Nanobody side chains at the surface of a gammaproteobacterial esterase

A serine set in a Gly-X-Ser-X-Gly motif, a familiar signature of esterases, marked the site studied here. The target was an esterase from Gammaproteobacteria, possibly a single domain of it, and the binder was a nanobody of 119 residues. All structures and binding effects described here were estimated by computation, and none was tested by experiment.

Target sequence: MKFSILISILFSSLSFAGEVYDKFPEQIEANEKYVFYSHGFIVEGTNPTPKNERWGVYEFPAIKKSLADSQYNLIAYHRPKGTDPFVHAKSLASDVRKLLKKGVAANHITIIGFSRGAFITSLTSHYLEETPVNTVLLAGCGRIVSNKYSDIKINGDFLSIYETTDGAATCEILRNRSPKLTSFDEISITTGEEHGAFYRPITEWVVPLKKWVVEKSS

Starting nanobody: EVQLVESGGGLVQPGGSLRLSCAASGRTDEIYENGWFRQAPGQEREFVALIIVGTGRTDYSDSAKGRFTISRDNAKNTVYLQMNSLKPEDTGVYFCAARVWPDGPYDYWGQGTQVTVSS

Predicted starting complex, target first:
Amino acid sequence: MKFSILISILFSSLSFAGEVYDKFPEQIEANEKYVFYSHGFIVEGTNPTPKNERWGVYEFPAIKKSLADSQYNLIAYHRPKGTDPFVHAKSLASDVRKLLKKGVAANHITIIGFSRGAFITSLTSHYLEETPVNTVLLAGCGRIVSNKYSDIKINGDFLSIYETTDGAATCEILRNRSPKLTSFDEISITTGEEHGAFYRPITEWVVPLKKWVVEKSS
Amino acid sequence: EVQLVESGGGLVQPGGSLRLSCAASGRTDEIYENGWFRQAPGQEREFVALIIVGTGRTDYSDSAKGRFTISRDNAKNTVYLQMNSLKPEDTGVYFCAARVWPDGPYDYWGQGTQVTVSS
């Protein structure tokens, strides 16, 4: 007699895990995990696969497909051309706060950003000082984050991944100026592709990133 | 704001050499990459050379390879273009440029310096 109710509850729980969203989800499950990905500058606009003359095609759809995982829900906005990074970062912090208000645990929330998306992500972490979430920066500690906006501090558990030939290198300066870090992990990868290593979902950054996200969300 | 000022242009005979300079001032601590571009009358502005500030890596257009060398003095915030074996087709206005985001546009441009290669 009571099995139909349990089956309905189980189906409801299973329908949200592992989804990929291009806008903030209409339904939030407190027991699920949420991962935000913020793309680089060249993708701003309407073309999800723009071509850089030096590094080739930025494969934003392939990155989203590779980051997708049954263990969490991926949220990846496509920013319009001319997006103000401060306005967007405040909006992203507000989205994280909506998840927290719905009962999602802070360590079940991860914000990931590449390049200009890493700048947005660093600002978002800075704005979430009161309830830190997990933060990942990909090629994130170029001169904008490191030098120009030197008052940006990151919070909580943190991962930096950079490519050894890229102009954006170690995030050690963020570690040294961020008193509310819970942990600091950093990985360097050597592909020779510079900034372009993060245009495609290569195993060198995708595999350790997904492993770290799952571990920090446990 | 970043301001860029080129100098060192002039008239030179074919086979000659010139060294262009680009002095950067203002918020230079945000620059990821410097570039040199050129524009001949009636033509589109074209890429010549780039240098990445953090690594010193350089790249060149096909027409510049083997003849031109880009370099940067980080202490002076100055970028150079050494131009050797100049040809009449190198004639044009040379612009230095700077970009903040590696996959974004060049945000800052100088006013240009004239290079004329003629006998």

Numbering runs sequentially along each chain and follows no antibody scheme. At the start, the binder's CDR3 lay against the target's Ser115 and nearby residues such as Phe41, Trp55 and Phe119. CDR1 met the target's Arg143, Lys148, Asp166 and Arg54, while CDR2 reached its Glu194. Each step made one or two swaps in the incumbent, the best design so far, and was judged against it.

Step 1. R57H/P105L was predicted to impair binding severely. The binder's Arg57, in CDR2, had formed a salt bridge with the target's Glu194, and Pro105, in CDR3, had rested on the target's Phe41. The variant could not be placed reliably on the target. Histidine is shorter than arginine and mostly uncharged, and leucine lacks proline's backbone restraint, so either swap could have been responsible.

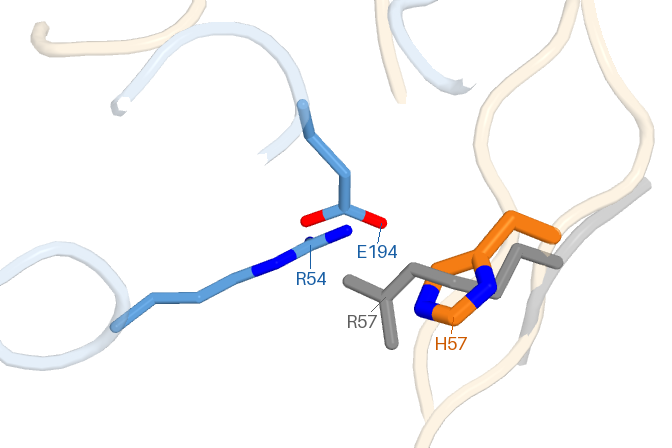
R57H near the target's Arg54 and Glu194, with the old side chain gray, the new one orange and target residues blue. Each close-up shows one of several predicted models, with close polar atoms joined by dashes; a bond that most other predictions lack is treated as absent in the text.

Step 2. P102Y was also predicted to weaken binding greatly. Pro102 of CDR3 had nestled against the target's Trp55 and His195, whereas the tyrosine variant yielded no trustworthy model of the complex. A compact proline ring suits aromatic neighbors, and tyrosine may have been too bulky or left the loop too flexible.

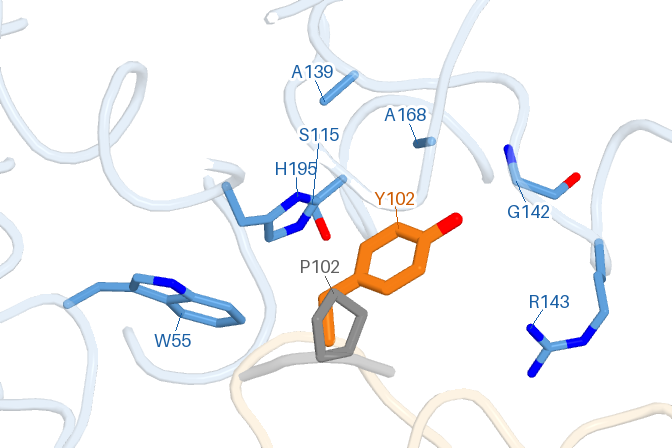
P102Y among target residues including Trp55, Ser115 and His195.

Step 3. E30D was predicted to improve binding. In CDR1, Asp30 kept the salt bridge that glutamate had made with the target's Lys148 and added contact with the target's Ile144. The binder's Asp29 also gained a backbone hydrogen bond to the target's Asn147. The shorter acid probably let the loop settle closer while preserving the charge pair. This design became the incumbent.

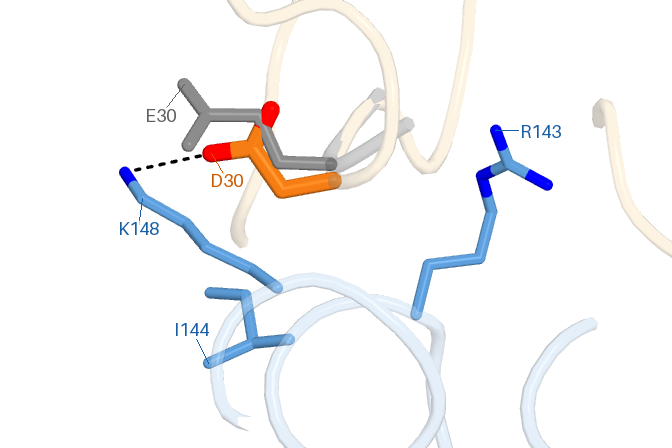
E30D beside the target's Arg143, Ile144 and Lys148.

Step 4. D30S/G54S left predicted binding about the same. The binder's Ser30 still touched the target's Lys148 but gave up the salt bridge and the Ile144 contact, and neighboring Asp29 lost its hold on the target's Asn147. New hydrogen bonds joined Ser54, in CDR2, to the backbone of the target's Gly167, and the binder's Thr28 backbone to the target's Arg143. Gains may have offset losses, and neither swap was kept.

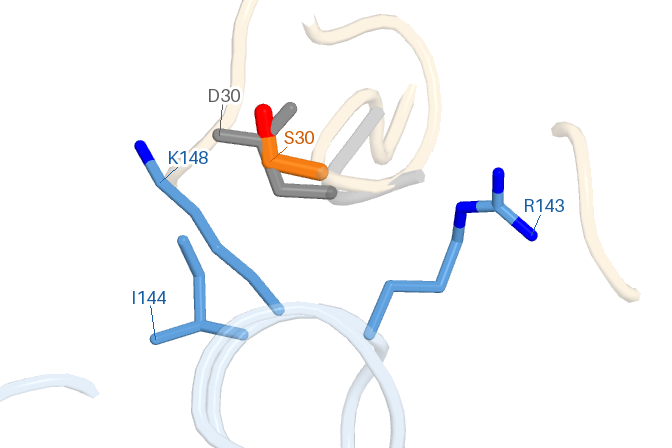
D30S beside the target's Arg143, Ile144 and Lys148.

Step 5. With I31A/G54Q, binding was predicted to strengthen. Position 31 of CDR1 bonded to the target's Arg143 through the backbone, and alanine did so just as isoleucine had. In CDR2, Gln54 lay against the target's Gly167, which glycine had only grazed. The hydrogen bond from the binder's Asp29 to the target's Asn147 dropped out, though later models of this design showed it again. Fuller contact at position 54 may have helped, but the swaps were not tried separately. Both were carried forward.

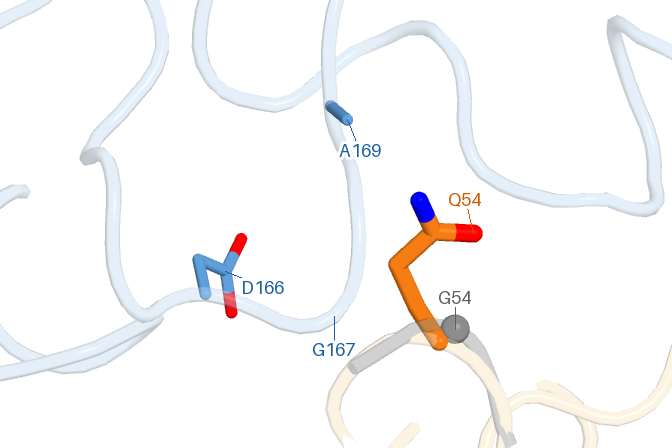
G54Q next to the target's Asp166, Gly167 and Ala169.

Step 6. W101F brought a predicted improvement in binding. Phe101 of CDR3 touched the same target residues as tryptophan had: Phe41, Ser115, Arg116, Phe119 and Ile144. The contacts therefore did not explain the gain, although the smaller ring may have fitted this largely hydrophobic pocket more comfortably. The incumbent now carried Phe101.

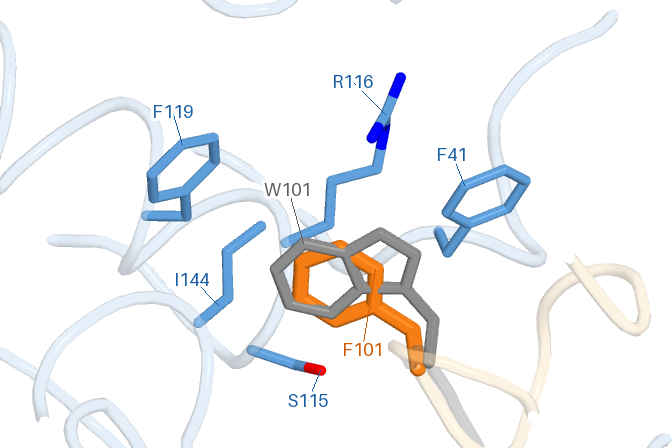
W101F among the target's Phe41, Ser115, Arg116, Phe119 and Ile144.

Step 7. D103Q was predicted to impair binding sharply. Asp103 of CDR3 had touched the target's Ile42 and Tyr199 and formed a hydrogen bond with the tyrosine. With glutamine, no dependable binding position emerged. An amide can also form hydrogen bonds, so the short reach or negative charge of aspartate probably mattered.

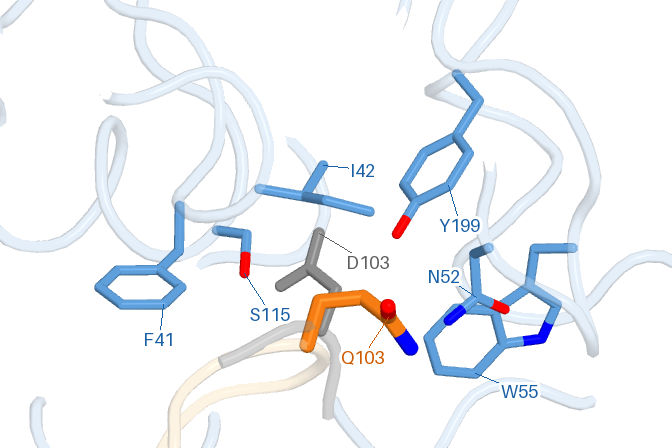
D103Q near target residues including Phe41, Ile42 and Tyr199.

Step 8. F101I was predicted to weaken binding. The binder's Ile101 still reached the target's Phe41 and Arg116 but lost Ser115, Phe119 and Ile144, while the binder's Asp103 picked up contact with the target's Trp55. A branched aliphatic side chain apparently could not span the pocket as a flat ring did. Phe101 stayed.

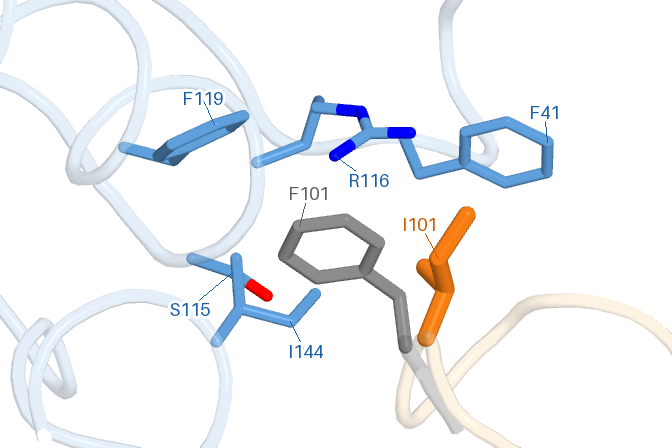
F101I among the target's Phe41, Ser115, Arg116, Phe119 and Ile144.

Step 9. For P102T, the prediction was a large loss of binding. In the incumbent, the binder's Pro102 made a backbone hydrogen bond to the target's Arg54 as well as touching Trp55 and His195. The threonine variant found no convincing fit. Since a small replacement fared as badly as a large one, proline's ring and the backbone shape it imposes seemed more important than size alone.

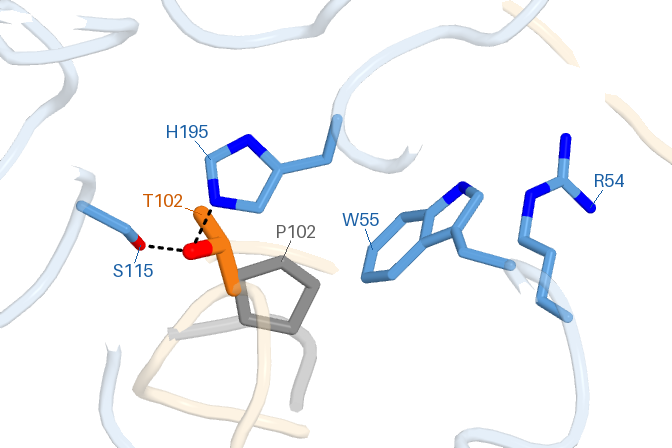
P102T near the target's Arg54, Trp55, Ser115 and His195.

Step 10. I52V made little difference to predicted binding. Ile52 of CDR2 had only brushed the target's Arg54, Gly167 and Glu194, and valine still brushed the first two. Trimming so peripheral a side chain evidently cost little, and the incumbent stood.

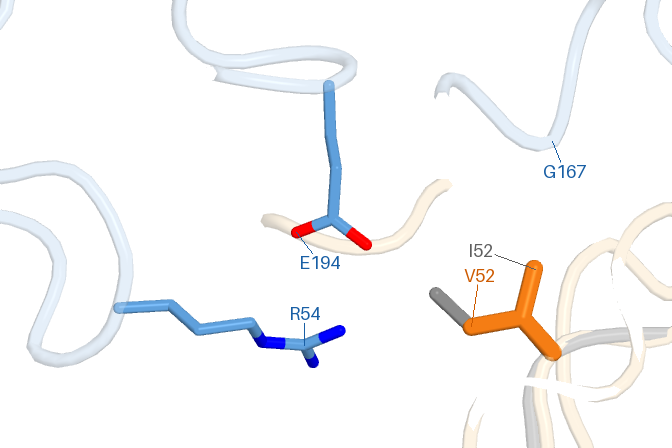
I52V near the target's Arg54, Gly167 and Glu194.

Step 11. After Y32D, predicted binding was essentially unchanged. Tyr32 of CDR1 had lain against the target's Asp166 and Gly167, with hydrogen bonds to both. Asp32 instead touched the target's Gly142 and bonded to the backbone of Arg143. The new partners may have compensated for the old, but the swap offered no advantage and was dropped.

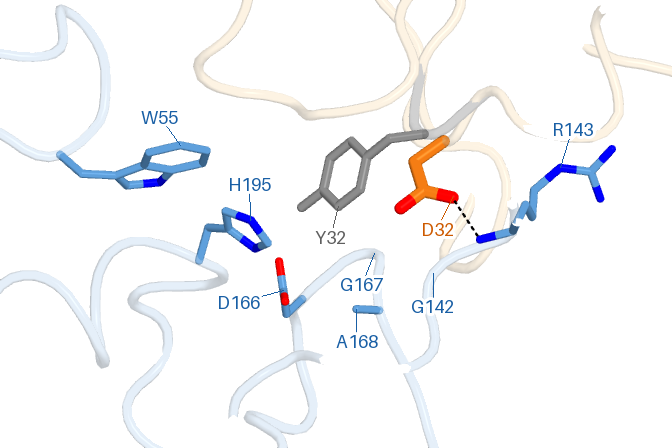
Y32D among target residues including Gly142, Arg143, Asp166 and Gly167.

Step 12. D29S was predicted to weaken binding substantially. Asp29 of CDR1 had rested against the target's Asn147 and made a backbone hydrogen bond to it, whereas serine merely skimmed Asn147 and Arg143. The binder's Asp30, Ala31 and Phe101 also lost their links to the target's Ile144, Arg143 and Phe41, respectively, although Asp103 gained contacts in CDR3. The smaller side chain seemed to unseat much of CDR1.

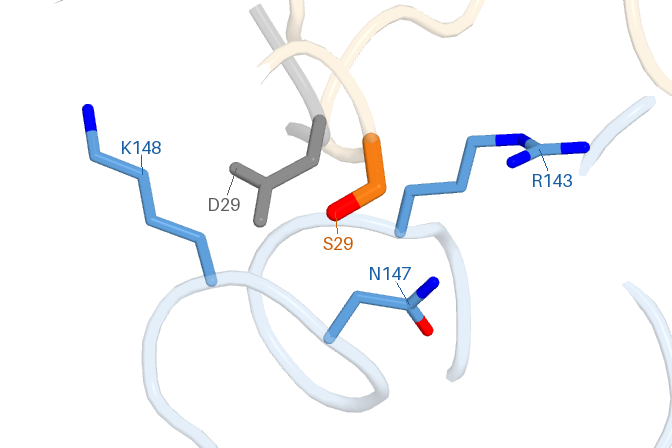
D29S beside the target's Arg143, Asn147 and Lys148.

Step 13. A steep decline in binding was predicted for R27L/V53K. Arg27 of CDR1 had only grazed the target's Lys148, and leucine made no lasting contact. In CDR2, Lys53 touched the target's Arg143 as valine had, but brought a positive charge next to it. The binder's Ala31 lost its hydrogen bond to that arginine, and Phe101 lost the target's Phe41. Repulsion was a plausible cause, though the two swaps could not be separated.

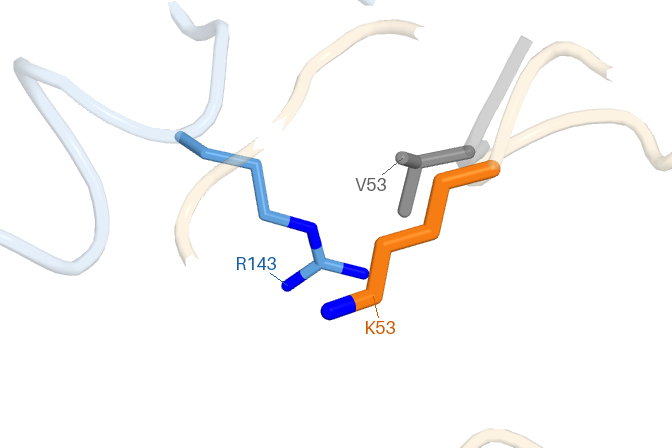
V53K beside the target's Arg143.

Step 14. E33Y was predicted to impair binding heavily. Glu33 of CDR1 had formed a salt bridge with the target's Arg54, while tyrosine had no stable partner on the target. New salt bridges joined the binder's Asp59 to that arginine and the binder's Arg99 to the target's Glu53, but they apparently did not make up for the loss.

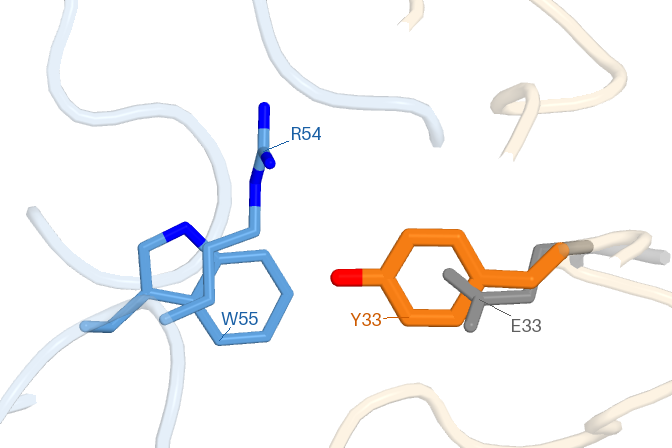
E33Y near the target's Arg54 and Trp55.

Step 15. F101M was predicted to weaken binding drastically. Like isoleucine, methionine at this CDR3 position kept only the target's Phe41 and Arg116, and the binder's Asp103 also lost its packing against the target's Tyr199. Both aliphatic replacements had now fallen short, suggesting that the pocket favored an aromatic ring over hydrophobicity alone.

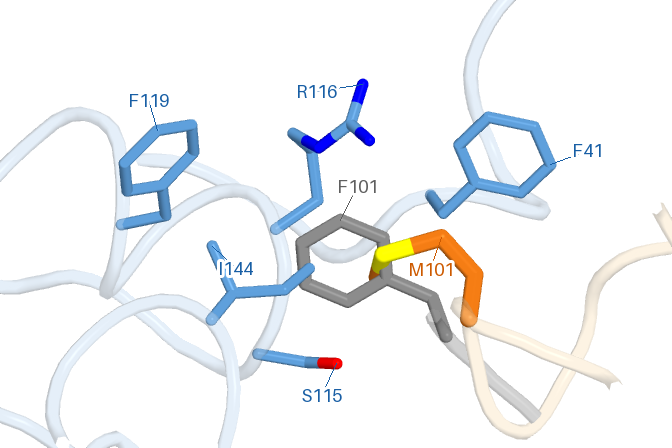
F101M among the target's Phe41, Ser115, Arg116, Phe119 and Ile144.

Step 16. D29N had no appreciable effect on predicted binding. Asparagine at this CDR1 position preserved both the contact with the target's Asn147 and the backbone hydrogen bond. Set beside the serine result, this suggested that side-chain size and shape counted for more than charge. The incumbent kept Asp29.

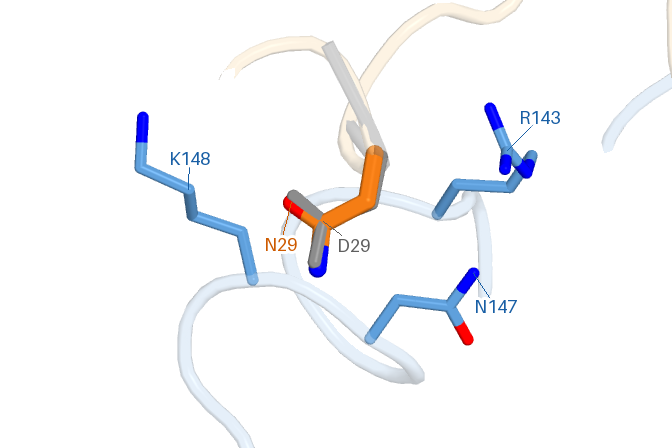
D29N beside the target's Arg143, Asn147 and Lys148.

Step 17. With E33L, binding was predicted to be greatly impaired. The binder's Leu33 made no persistent contact, and its Asp59 again took over the pairing with the target's Arg54. Two uncharged replacements had thus given similar results, pointing to a need for the acid. Glu33 may also have eased the repulsion between that target arginine and the binder's nearby Arg57 and Arg99.

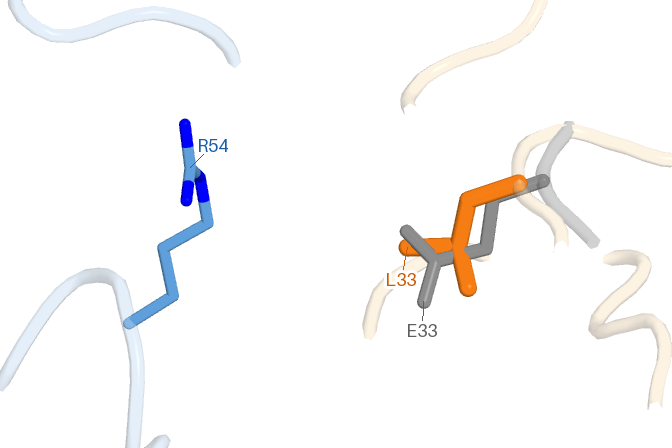
E33L near the target's Arg54.

The best design was the incumbent from step 6, carrying E30D/I31A/G54Q/W101F. It was predicted to bind far more strongly than the starting nanobody, and its interface was modeled with confidence.

Final nanobody: EVQLVESGGGLVQPGGSLRLSCAASGRTDDAYENGWFRQAPGQEREFVALIIVQTGRTDYSDSAKGRFTISRDNAKNTVYLQMNSLKPEDTGVYFCAARVFPDGPYDYWGQGTQVTVSS

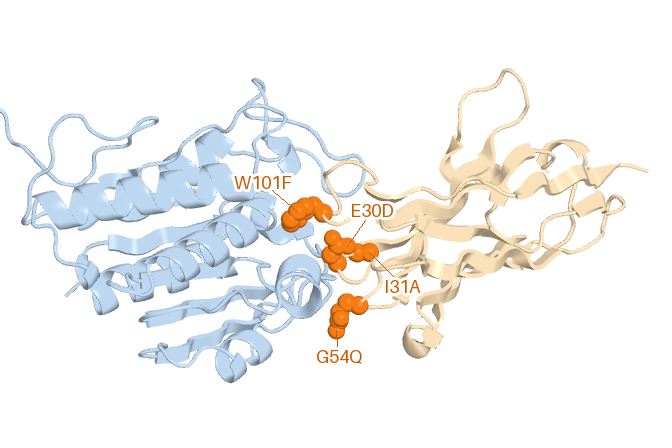
The final complex, with the target pale blue, the binder pale orange and the side chains that differ from the start as orange spheres.

In CDR3, the predictions favored an aromatic ring at binder position 101, phenylalanine over tryptophan, in the target pocket lined by Phe41, Ser115, Arg116, Phe119 and Ile144. They favored proline at 102 against the target's Trp55 and His195, and aspartate at 103 for the bond to its Tyr199. In CDR1, they favored glutamate at 33 opposite the target's Arg54, aspartate over glutamate at 30 opposite its Lys148, and aspartate or asparagine at 29 against its Asn147. Binder Ala31 and Gln54 were supported only as a pair, while positions 32 and 52 each tolerated the one swap tried.

The predictions argued against aliphatic side chains at binder position 101, replacing Pro102 or Asp103, removing the charge at 33 and shrinking 29 to serine. On the weaker evidence of paired swaps, they also favored keeping the binder's Arg57 and Pro105, and avoiding added positive charge beside the target's Arg143.